The starting design was a nanobody set against a DUF2087 domain-containing protein from Lactobacillus.

Target sequence: MGNQMMENKEIIARYLDNNGVVKTWPAKAKKRLLILQYLATKFEPTKKYSEQEVNLILMKYISDYVTRRRDLVENHLLSRTDDGRTYWLNTDASSSKN

Starting nanobody: QVQLQESGGGLVQAGGSLRLSCAASGTLSNVRATGWYRQAPGKERELVAGISSSGSTNYADSVKGRFTISRDNAKNTVYLQMNSLKPEDTAVYYCAVYVENPYGFGIIKVYWGQGTQVTVSS

The two are predicted to dock like this:
Amino acid sequence: MGNQMMENKEIIARYLDNNGVVKTWPAKAKKRLLILQYLATKFEPTKKYSEQEVNLILMKYISDYVTRRRDLVENHLLSRTDDGRTYWLNTDASSSKN
Amino acid sequence: QVQLQESGGGLVQAGGSLRLSCAASGTLSNVRATGWYRQAPGKERELVAGISSSGSTNYADSVKGRFTISRDNAKNTVYLQMNSLKPEDTAVYYCAVYVENPYGFGIIKVYWGQGTQVTVSS
Repeated sequence: MGNQMMENKEIIARYLDNNGVVKTWPAKAKKRLLILQYLATKFEPTKKYSEQEVNLILMKYISDYVTRRRDLVENHLLSRTDDGRTYWLNTDASSSKN
Repeated sequence: QVQLQESGGGLVQAGGSLRLSCAASGTLSNVRATGWYRQAPGKERELVAGISSSGSTNYADSVKGRFTISRDNAKNTVYLQMNSLKPEDTAVYYCAVYVENPYGFGIIKVYWGQGTQVTVSS
């Protein structure tokens, strides 16, 4: 049932310390995406955040949080307004009409 | 597989109250949040209220102090109590359940209800 989910947890655990902080930024894009997905889990689906609030959340888990914030947007895990004032967790909600 | 059914909508005079229900059928696991959205004619769908799995709530500014979201875990049902209704609250109201995908770390799937009409007359 969760074979792929089990593997992802094992992969991500290698890059985290005991407190869940990302200590190693992987070389491979697939593993980087898993790290970004992990960071996305730190956001609530129904809340909106300022850029500073996003930074404060991310800095708990990764040192290079400004770059990772941009990666989260570029990989469609976070969405933001054009002026960058408001962020929210990007879900597949906008793609479902039924 | 999750199916959501909203109920409790209808026609009400301004100043009145309605309570919307969103009942889930099927297996619910890994729920991260539930939200109520609304869409008025010619407008985009907007979040009205949300409740996280930990019980934390959030509201649109236009409804703060008038609407209350709550959850009954035993019944797999989320409620939206709407008081002091205004004509501007007229819309189709949808519930949405946010579920973390068990096969994709950190990926959120959303299940939508069919919607219930709320009409507030002056």

Numbering runs sequentially along each chain, not by an antibody scheme. All structures, and all verdicts on binding, were computed rather than measured.

The nanobody gathered around a target loop. Its Arg32 hydrogen-bonded to the backbone of target Thr41 and Phe43, its Asn58 hydrogen-bonded to target Thr46, and its Ala33 and Tyr98 lay against target Pro45. CDR3 reached further, placing Phe105 on the target's helices and Ile108 on target Leu89 and Thr91. Each round mutated the best design so far, the incumbent.

## Round 1: positions 52 and 103

With p.Ser52Arg and p.Tyr103Trp, predicted affinity fell far below the incumbent's. Ser52 in CDR2 had grazed target Glu44, and Tyr103 in CDR3 had rested on target Met1. Both replacements added bulk, but no reliable pose emerged to show whether either was to blame.

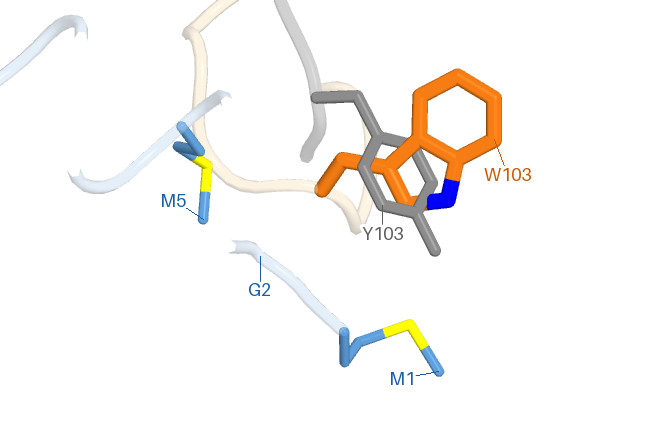
p.Tyr103Trp laid onto the incumbent's pose near target Met1 and Met5, with the old side chain gray, the new orange and target residues blue. In every panel, a dashed line is a polar contact in that particular model; the discussion ignores those that don't recur across predictions.

## Round 2: positions 50 and 100

Predicted affinity for the p.Gly50Thr, p.Glu100Gln variant went down sharply. Gly50 in CDR2 had skimmed target Thr46, and Glu100 in CDR3 target Thr41. The variant could not be placed confidently; a branched side chain may have been too much for glycine's space.

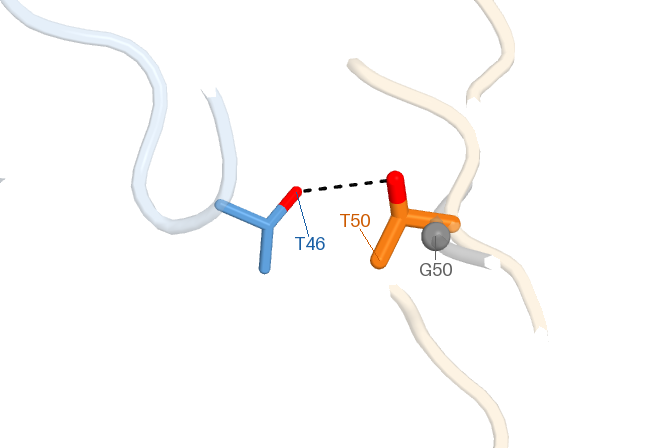
p.Gly50Thr beside target Thr46.

## Round 3: positions 98 and 103

Together, p.Tyr98Gln and p.Tyr103Glu likely disfavored complex formation, and heavily. Two aromatic rings gave way to flexible polar chains, one ring having covered target Pro45, Thr46 and Thr91, the other Met1. Lost packing was a plausible cause, though the pose was too uncertain to tell.

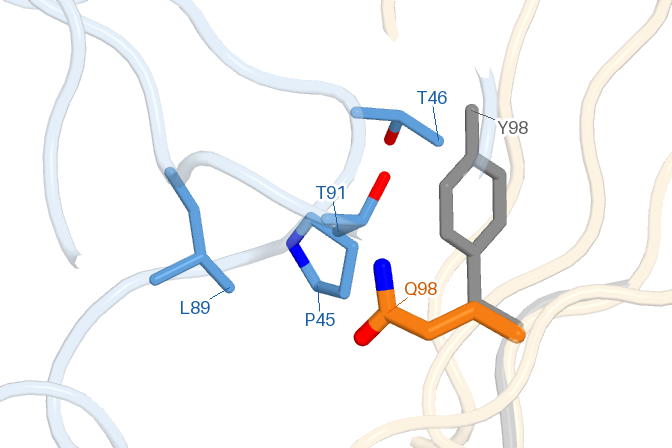
p.Tyr98Gln laid onto the incumbent's pose by target Pro45, Thr46 and Thr91.

## Round 4: positions 104 and 105

Given p.Gly104Val and p.Phe105Leu, the binder was expected to hold the target more strongly. Val104 met target Gln37, where glycine had made no lasting contact. Leu105 kept target Lys9 and Gln37 but traded Ile12 and Tyr38 for Met5 and Thr41, while binder Ile107 left Gln37. Two aliphatic side chains perhaps fitted these helices better than one ring. The pair entered the incumbent.

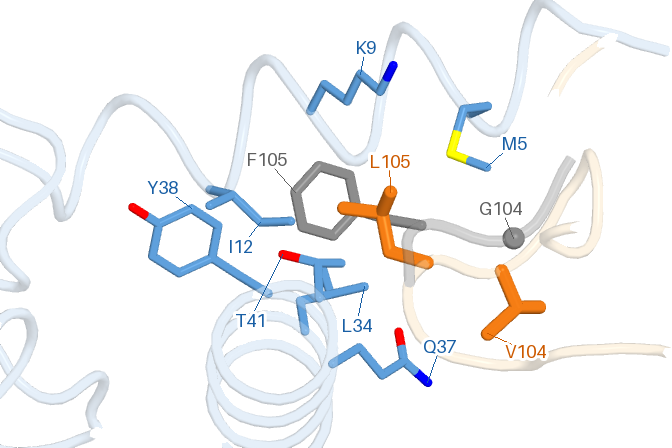
p.Phe105Leu and p.Gly104Val among target Met5, Lys9, Gln37 and Thr41.

## Round 5: positions 35 and 98

For modelled binding, p.Gly35Arg with p.Tyr98His was very harmful. Gly35 in CDR1 had just reached target Thr46, which binder Tyr98 also touched. A long, charged arginine might have crowded that spot, but no dependable pose was found.

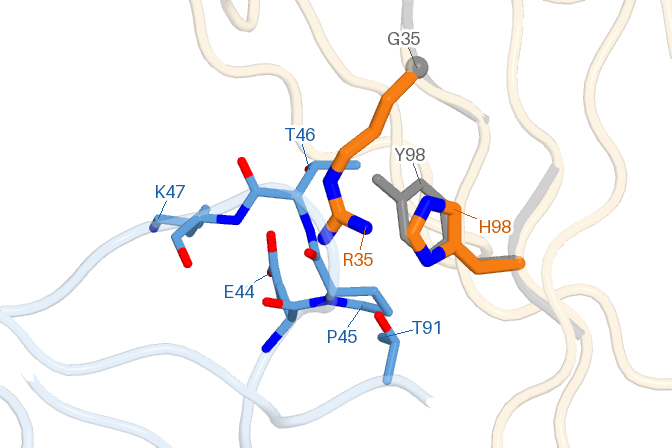
p.Tyr98His and p.Gly35Arg laid onto the incumbent's pose around target Pro45 and Thr46.

## Round 6: positions 33 and 50

The pair p.Ala33Leu and p.Gly50His brought a steep predicted decline from the incumbent. Both enlarged small residues facing the target loop, Ala33 at Pro45 and Gly50 at Thr46. The pose became unreliable, consistent with little spare room there.

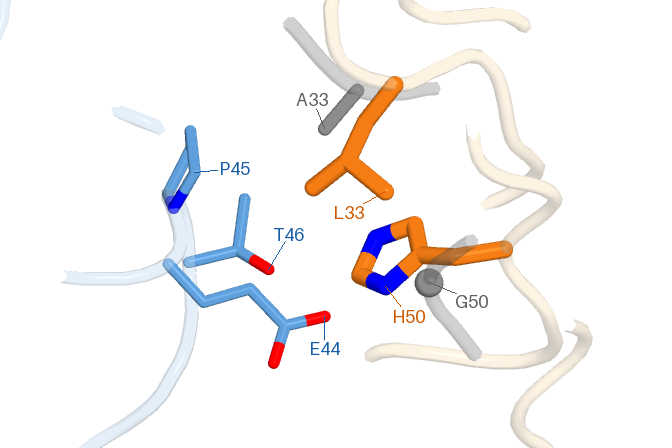
p.Ala33Leu and p.Gly50His by target Glu44, Pro45 and Thr46.

## Round 7: positions 103 and 109

Predicted affinity for the p.Tyr103His, p.Lys109Ile variant stayed about the same. Histidine leaned on target Met1 as tyrosine had, and Ile109 gave up only lysine's faint contact with target Asp92 and Ser96. Little was exchanged, and the incumbent stood.

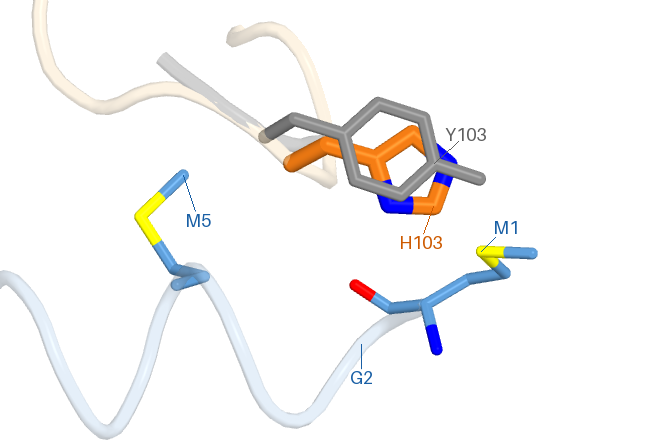
p.Tyr103His near target Met1 and Met5.

## Round 8: positions 50 and 105

Combined, p.Gly50Tyr and p.Leu105Ile likely hindered complex formation severely. No convincing pose remained. Isoleucine's earlier branching could have disturbed leucine's fit on target Met5, Lys9, Gln37 and Thr41, but suspicion also fell on position 50, where enlargement beside target Thr46 had again accompanied a collapse.

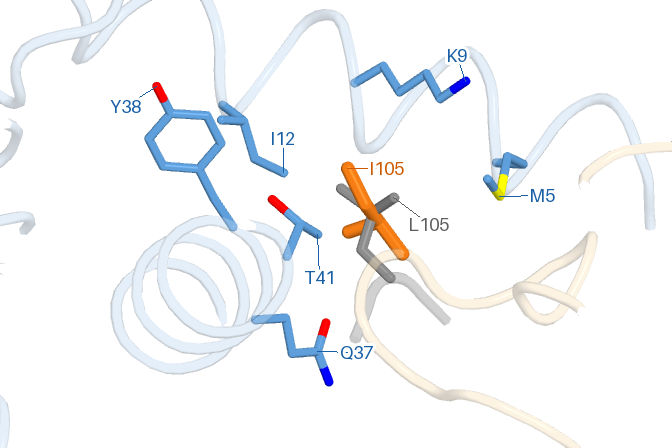
p.Leu105Ile among target Met5, Lys9, Gln37 and Thr41.

## Round 9: positions 58 and 101

Carrying p.Asn58Ser and p.Asn101Leu, the binder was predicted to bind far less strongly. Asn58 in CDR2 had hydrogen-bonded to target Thr46, backbone included, and touched Lys47; Asn101 had merely brushed target Met5. Serine may have been too short to replace the amide, although no trustworthy pose confirmed this.

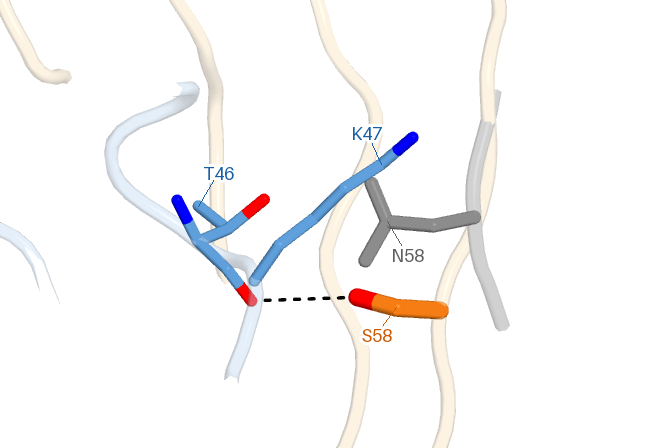
p.Asn58Ser beside target Thr46 and Lys47.

## Round 10: positions 32 and 109

For computed binding, p.Arg32Gln with p.Lys109Asn was harmful. Gln32 in CDR1 still lay on target Pro45 but lacked arginine's hydrogen bonds to the Thr41 and Phe43 backbone. Asn109 remained marginal at target Asp92, and binder Tyr103 left target Met1. Arginine's reach and ability to donate to backbone carbonyls were probably missed.

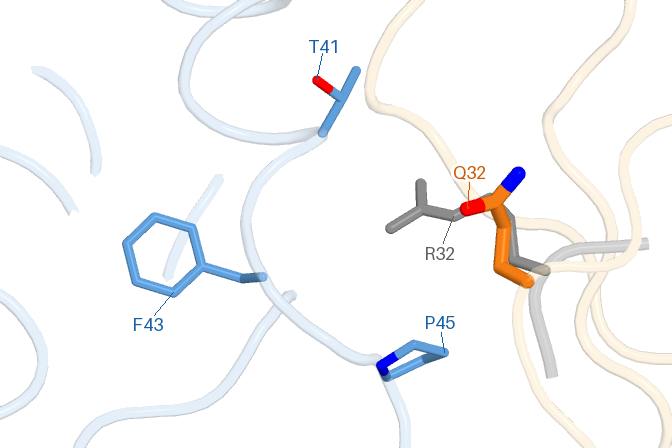
p.Arg32Gln with target Thr41, Phe43 and Pro45.

## Round 11: positions 52 and 106

The mutations p.Ser52Thr and p.Gly106Leu marked a large predicted decline. Yet glancing contacts had become firm: Thr52 packed against target Glu44, and Leu106 against target Gln37, Tyr38, Ala40 and Thr41. Binder Arg32 also gained a salt bridge to Glu44. The contacts did not explain the loss.

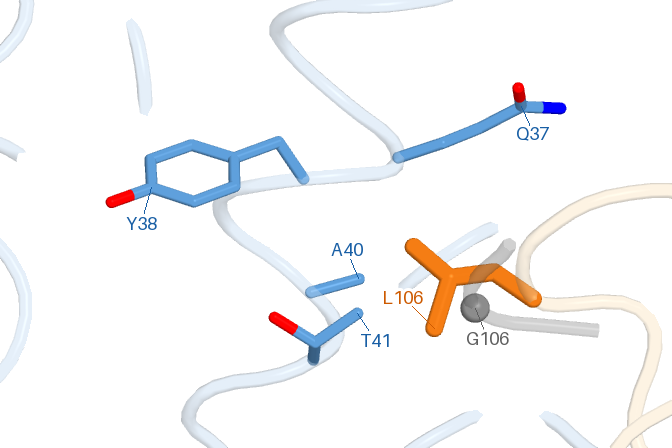
p.Gly106Leu against target Gln37, Tyr38, Ala40 and Thr41.

## Round 12: positions 98 and 100

Predicted affinity for the p.Tyr98His, p.Glu100Gln variant went up. His98 kept target Pro45 and Thr46 while releasing Thr91, and the now neutral residue 100 shifted its light touch from target Thr41 to Met5. Binder Asn58 gained packing on Thr46, and Ile108 on Pro45, so the smaller ring may have allowed closer seating.

Both mutations were carried forward. Their earlier failures now pointed toward their partners, p.Gly50Thr and p.Gly35Arg, although the background had changed since round 2.

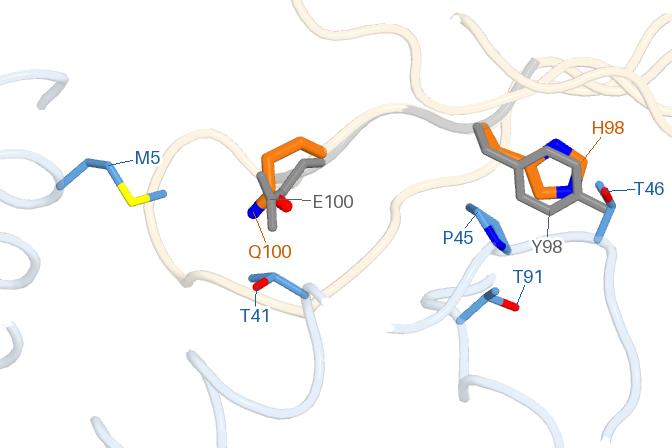
p.Tyr98His and p.Glu100Gln with target Met5, Thr41, Pro45 and Thr46.

## Round 13: positions 58 and 101

Together, p.Asn58Gly and p.Asn101Ser likely disfavored complex formation. Glycine surrendered the hydrogen bonds to target Thr46 and the packing on Thr46 and Lys47, while Ser101 brushed target Met5 as before. Binder Ala33 gained contact with Thr46, apparently too little to compensate.

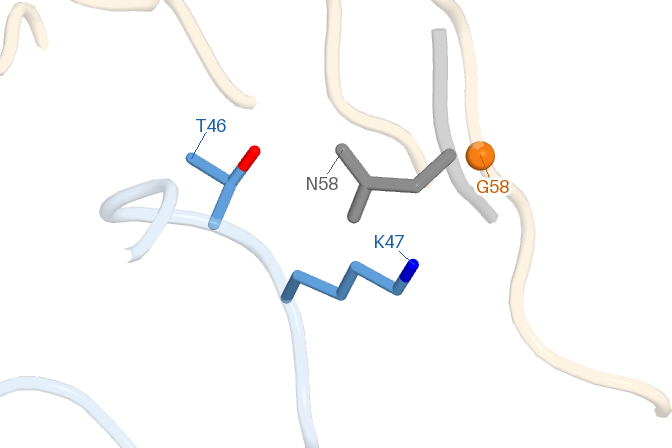
p.Asn58Gly beside target Thr46 and Lys47.

## Round 14: positions 58 and 102

With p.Asn58Met and p.Pro102Leu, the binder was expected to bind much more weakly. Methionine could not reproduce the amide's hydrogen bonds to target Thr46, and leucine removed proline's backbone restraint near target Met1 and Met5. Without a credible pose, the two effects could not be weighed.

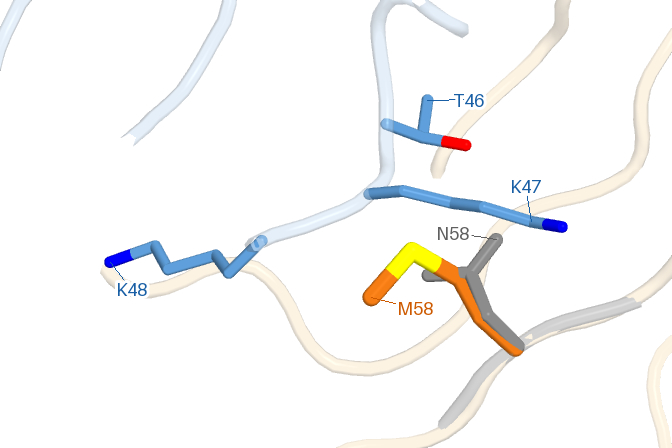
p.Asn58Met laid onto the incumbent's pose near target Thr46, Lys47 and Lys48.

## Round 15: positions 52 and 108

For predicted binding, p.Ser52Arg with p.Ile108Leu was detrimental. Arg52 formed a salt bridge with target Glu44 and hydrogen bonds to Thr46 and the Pro45 backbone, and binder His98 reached target Thr91. However, binder Arg32 lost its bonds to the target backbone. Leu108 still covered target Pro45, Leu89 and Thr91, but without isoleucine's backbone-to-backbone hydrogen bond to Asp92. The lost bonds seemingly outweighed the new ones.

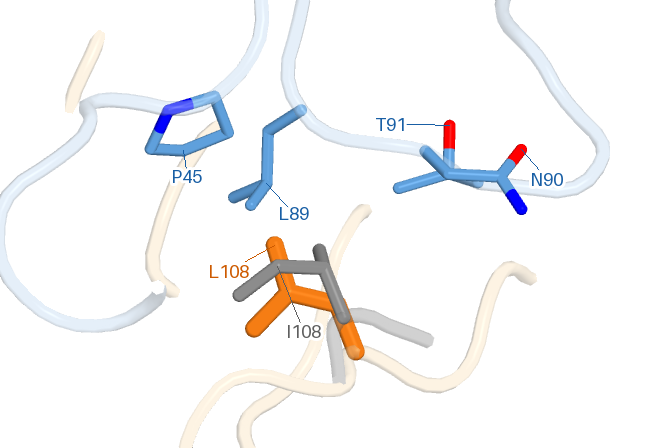
p.Ile108Leu against target Pro45, Leu89 and Thr91.

## Round 16: positions 54 and 106

The pair p.Ser54Gly and p.Gly106Pro gave a predicted improvement over the incumbent. Position 54 in CDR2 made no steady contact before or after. Gly106 had hovered near target Gln37, Ala40, Thr41, Leu77 and Leu89, whereas Pro106 settled on Asp92.

Binder Gln100 and Pro102 gained packing on target Thr41, Pro102 added a backbone hydrogen bond to Gln37, and Leu105 left target Met5 and Thr41. Proline may have stiffened CDR3 in a favorable shape, though its effect was not isolated. Both mutations were retained.

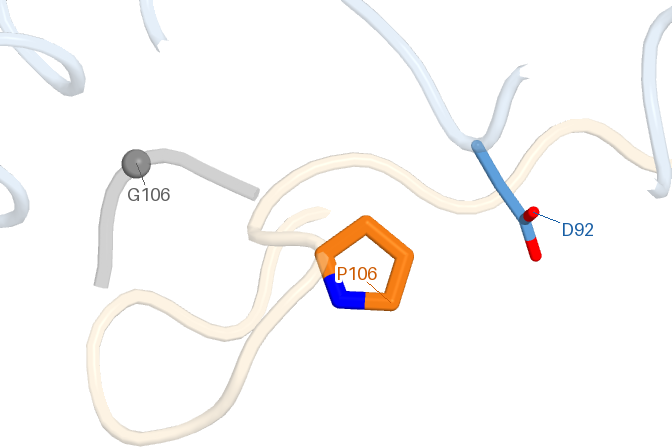
p.Gly106Pro by target Asp92, with the old binder laid onto the new pose.

## Round 17: positions 101 and 110

Predicted affinity for the p.Asn101Ser, p.Val110Thr variant dropped steeply. Thr110 exchanged valine's packing on target Thr91 for a hydrogen bond to Asp92, and Ser101 drifted off target Met5. Binder Tyr37 and Trp112 picked up target Ala93, but Pro102 lost target Gln37 and Thr41. One mutation or both may have unseated CDR3.

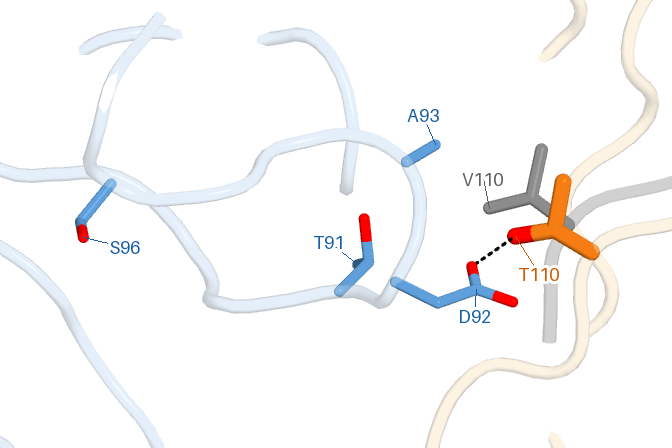
p.Val110Thr near target Thr91, Asp92 and Ala93.

## Round 18: positions 32 and 107

Combined, p.Arg32His and p.Ile107His likely disfavored complex formation to a large degree. His32 kept target Pro45 and the bond to the Phe43 backbone but lost that to Thr41. His107 abandoned target Gln37 and Ala40 for Leu77, and binder Ile108 slipped off Pro45. New contacts from binder Tyr37 and Val110 around target Ala93 apparently could not offset this.

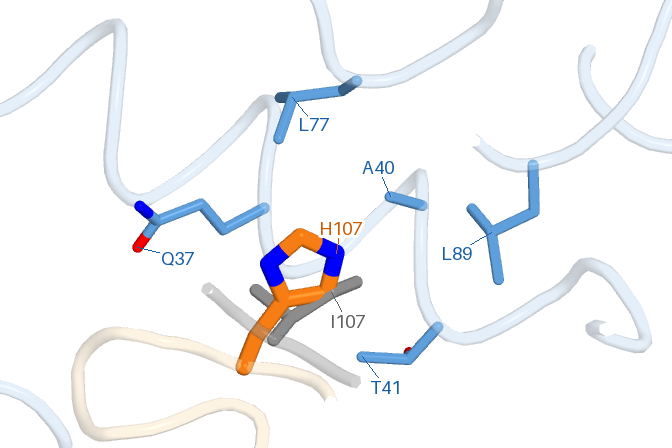
p.Ile107His among target Gln37, Ala40 and Leu77.

## The final design

The round 16 incumbent was best overall, with a confidently modelled interface and predicted binding far above the start. It carried p.Ser54Gly, p.Tyr98His, p.Glu100Gln, p.Gly104Val, p.Phe105Leu and p.Gly106Pro.

Final sequence: QVQLQESGGGLVQAGGSLRLSCAASGTLSNVRATGWYRQAPGKERELVAGISSGGSTNYADSVKGRFTISRDNAKNTVYLQMNSLKPEDTAVYYCAVHVQNPYVLPIIKVYWGQGTQVTVSS

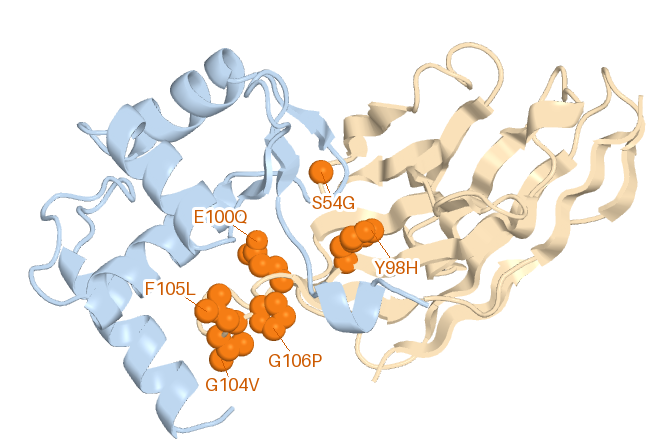
The final complex, target pale blue and binder pale orange, with side chains differing from the start as orange spheres.

## What the target wanted

At the target loop, the predictions favored long, hydrogen-donating Arg32 for the Thr41 and Phe43 backbone, the Asn58 amide for Thr46, and a compact His98 ring over Pro45 and Thr46, with neutral Gln100 nearby on Thr41.

Along the target helices they favored a largely nonpolar CDR3: Pro102 at Gln37 and Thr41, Tyr103 on Met5, Asn8, Lys9 and Ile12, Val104 on Met5, Leu105 on Leu33 and Gln37, and Ile107 on Gln37 and Ala40. Around target Leu89, Thr91 and Asp92, they favored Pro106 and branched, hydrophobic Ile108 and Val110. Binder Lys109 ended in a salt bridge with Asp92, though an earlier incumbent had tolerated its replacement.

Because mutations came in pairs, each preference remained an inference. The predictions argued against enlarging binder positions 33, 35, 50 and 52, against replacing Arg32 or Asn58, and against gaining side-chain contacts at the cost of hydrogen bonds to the target's backbone.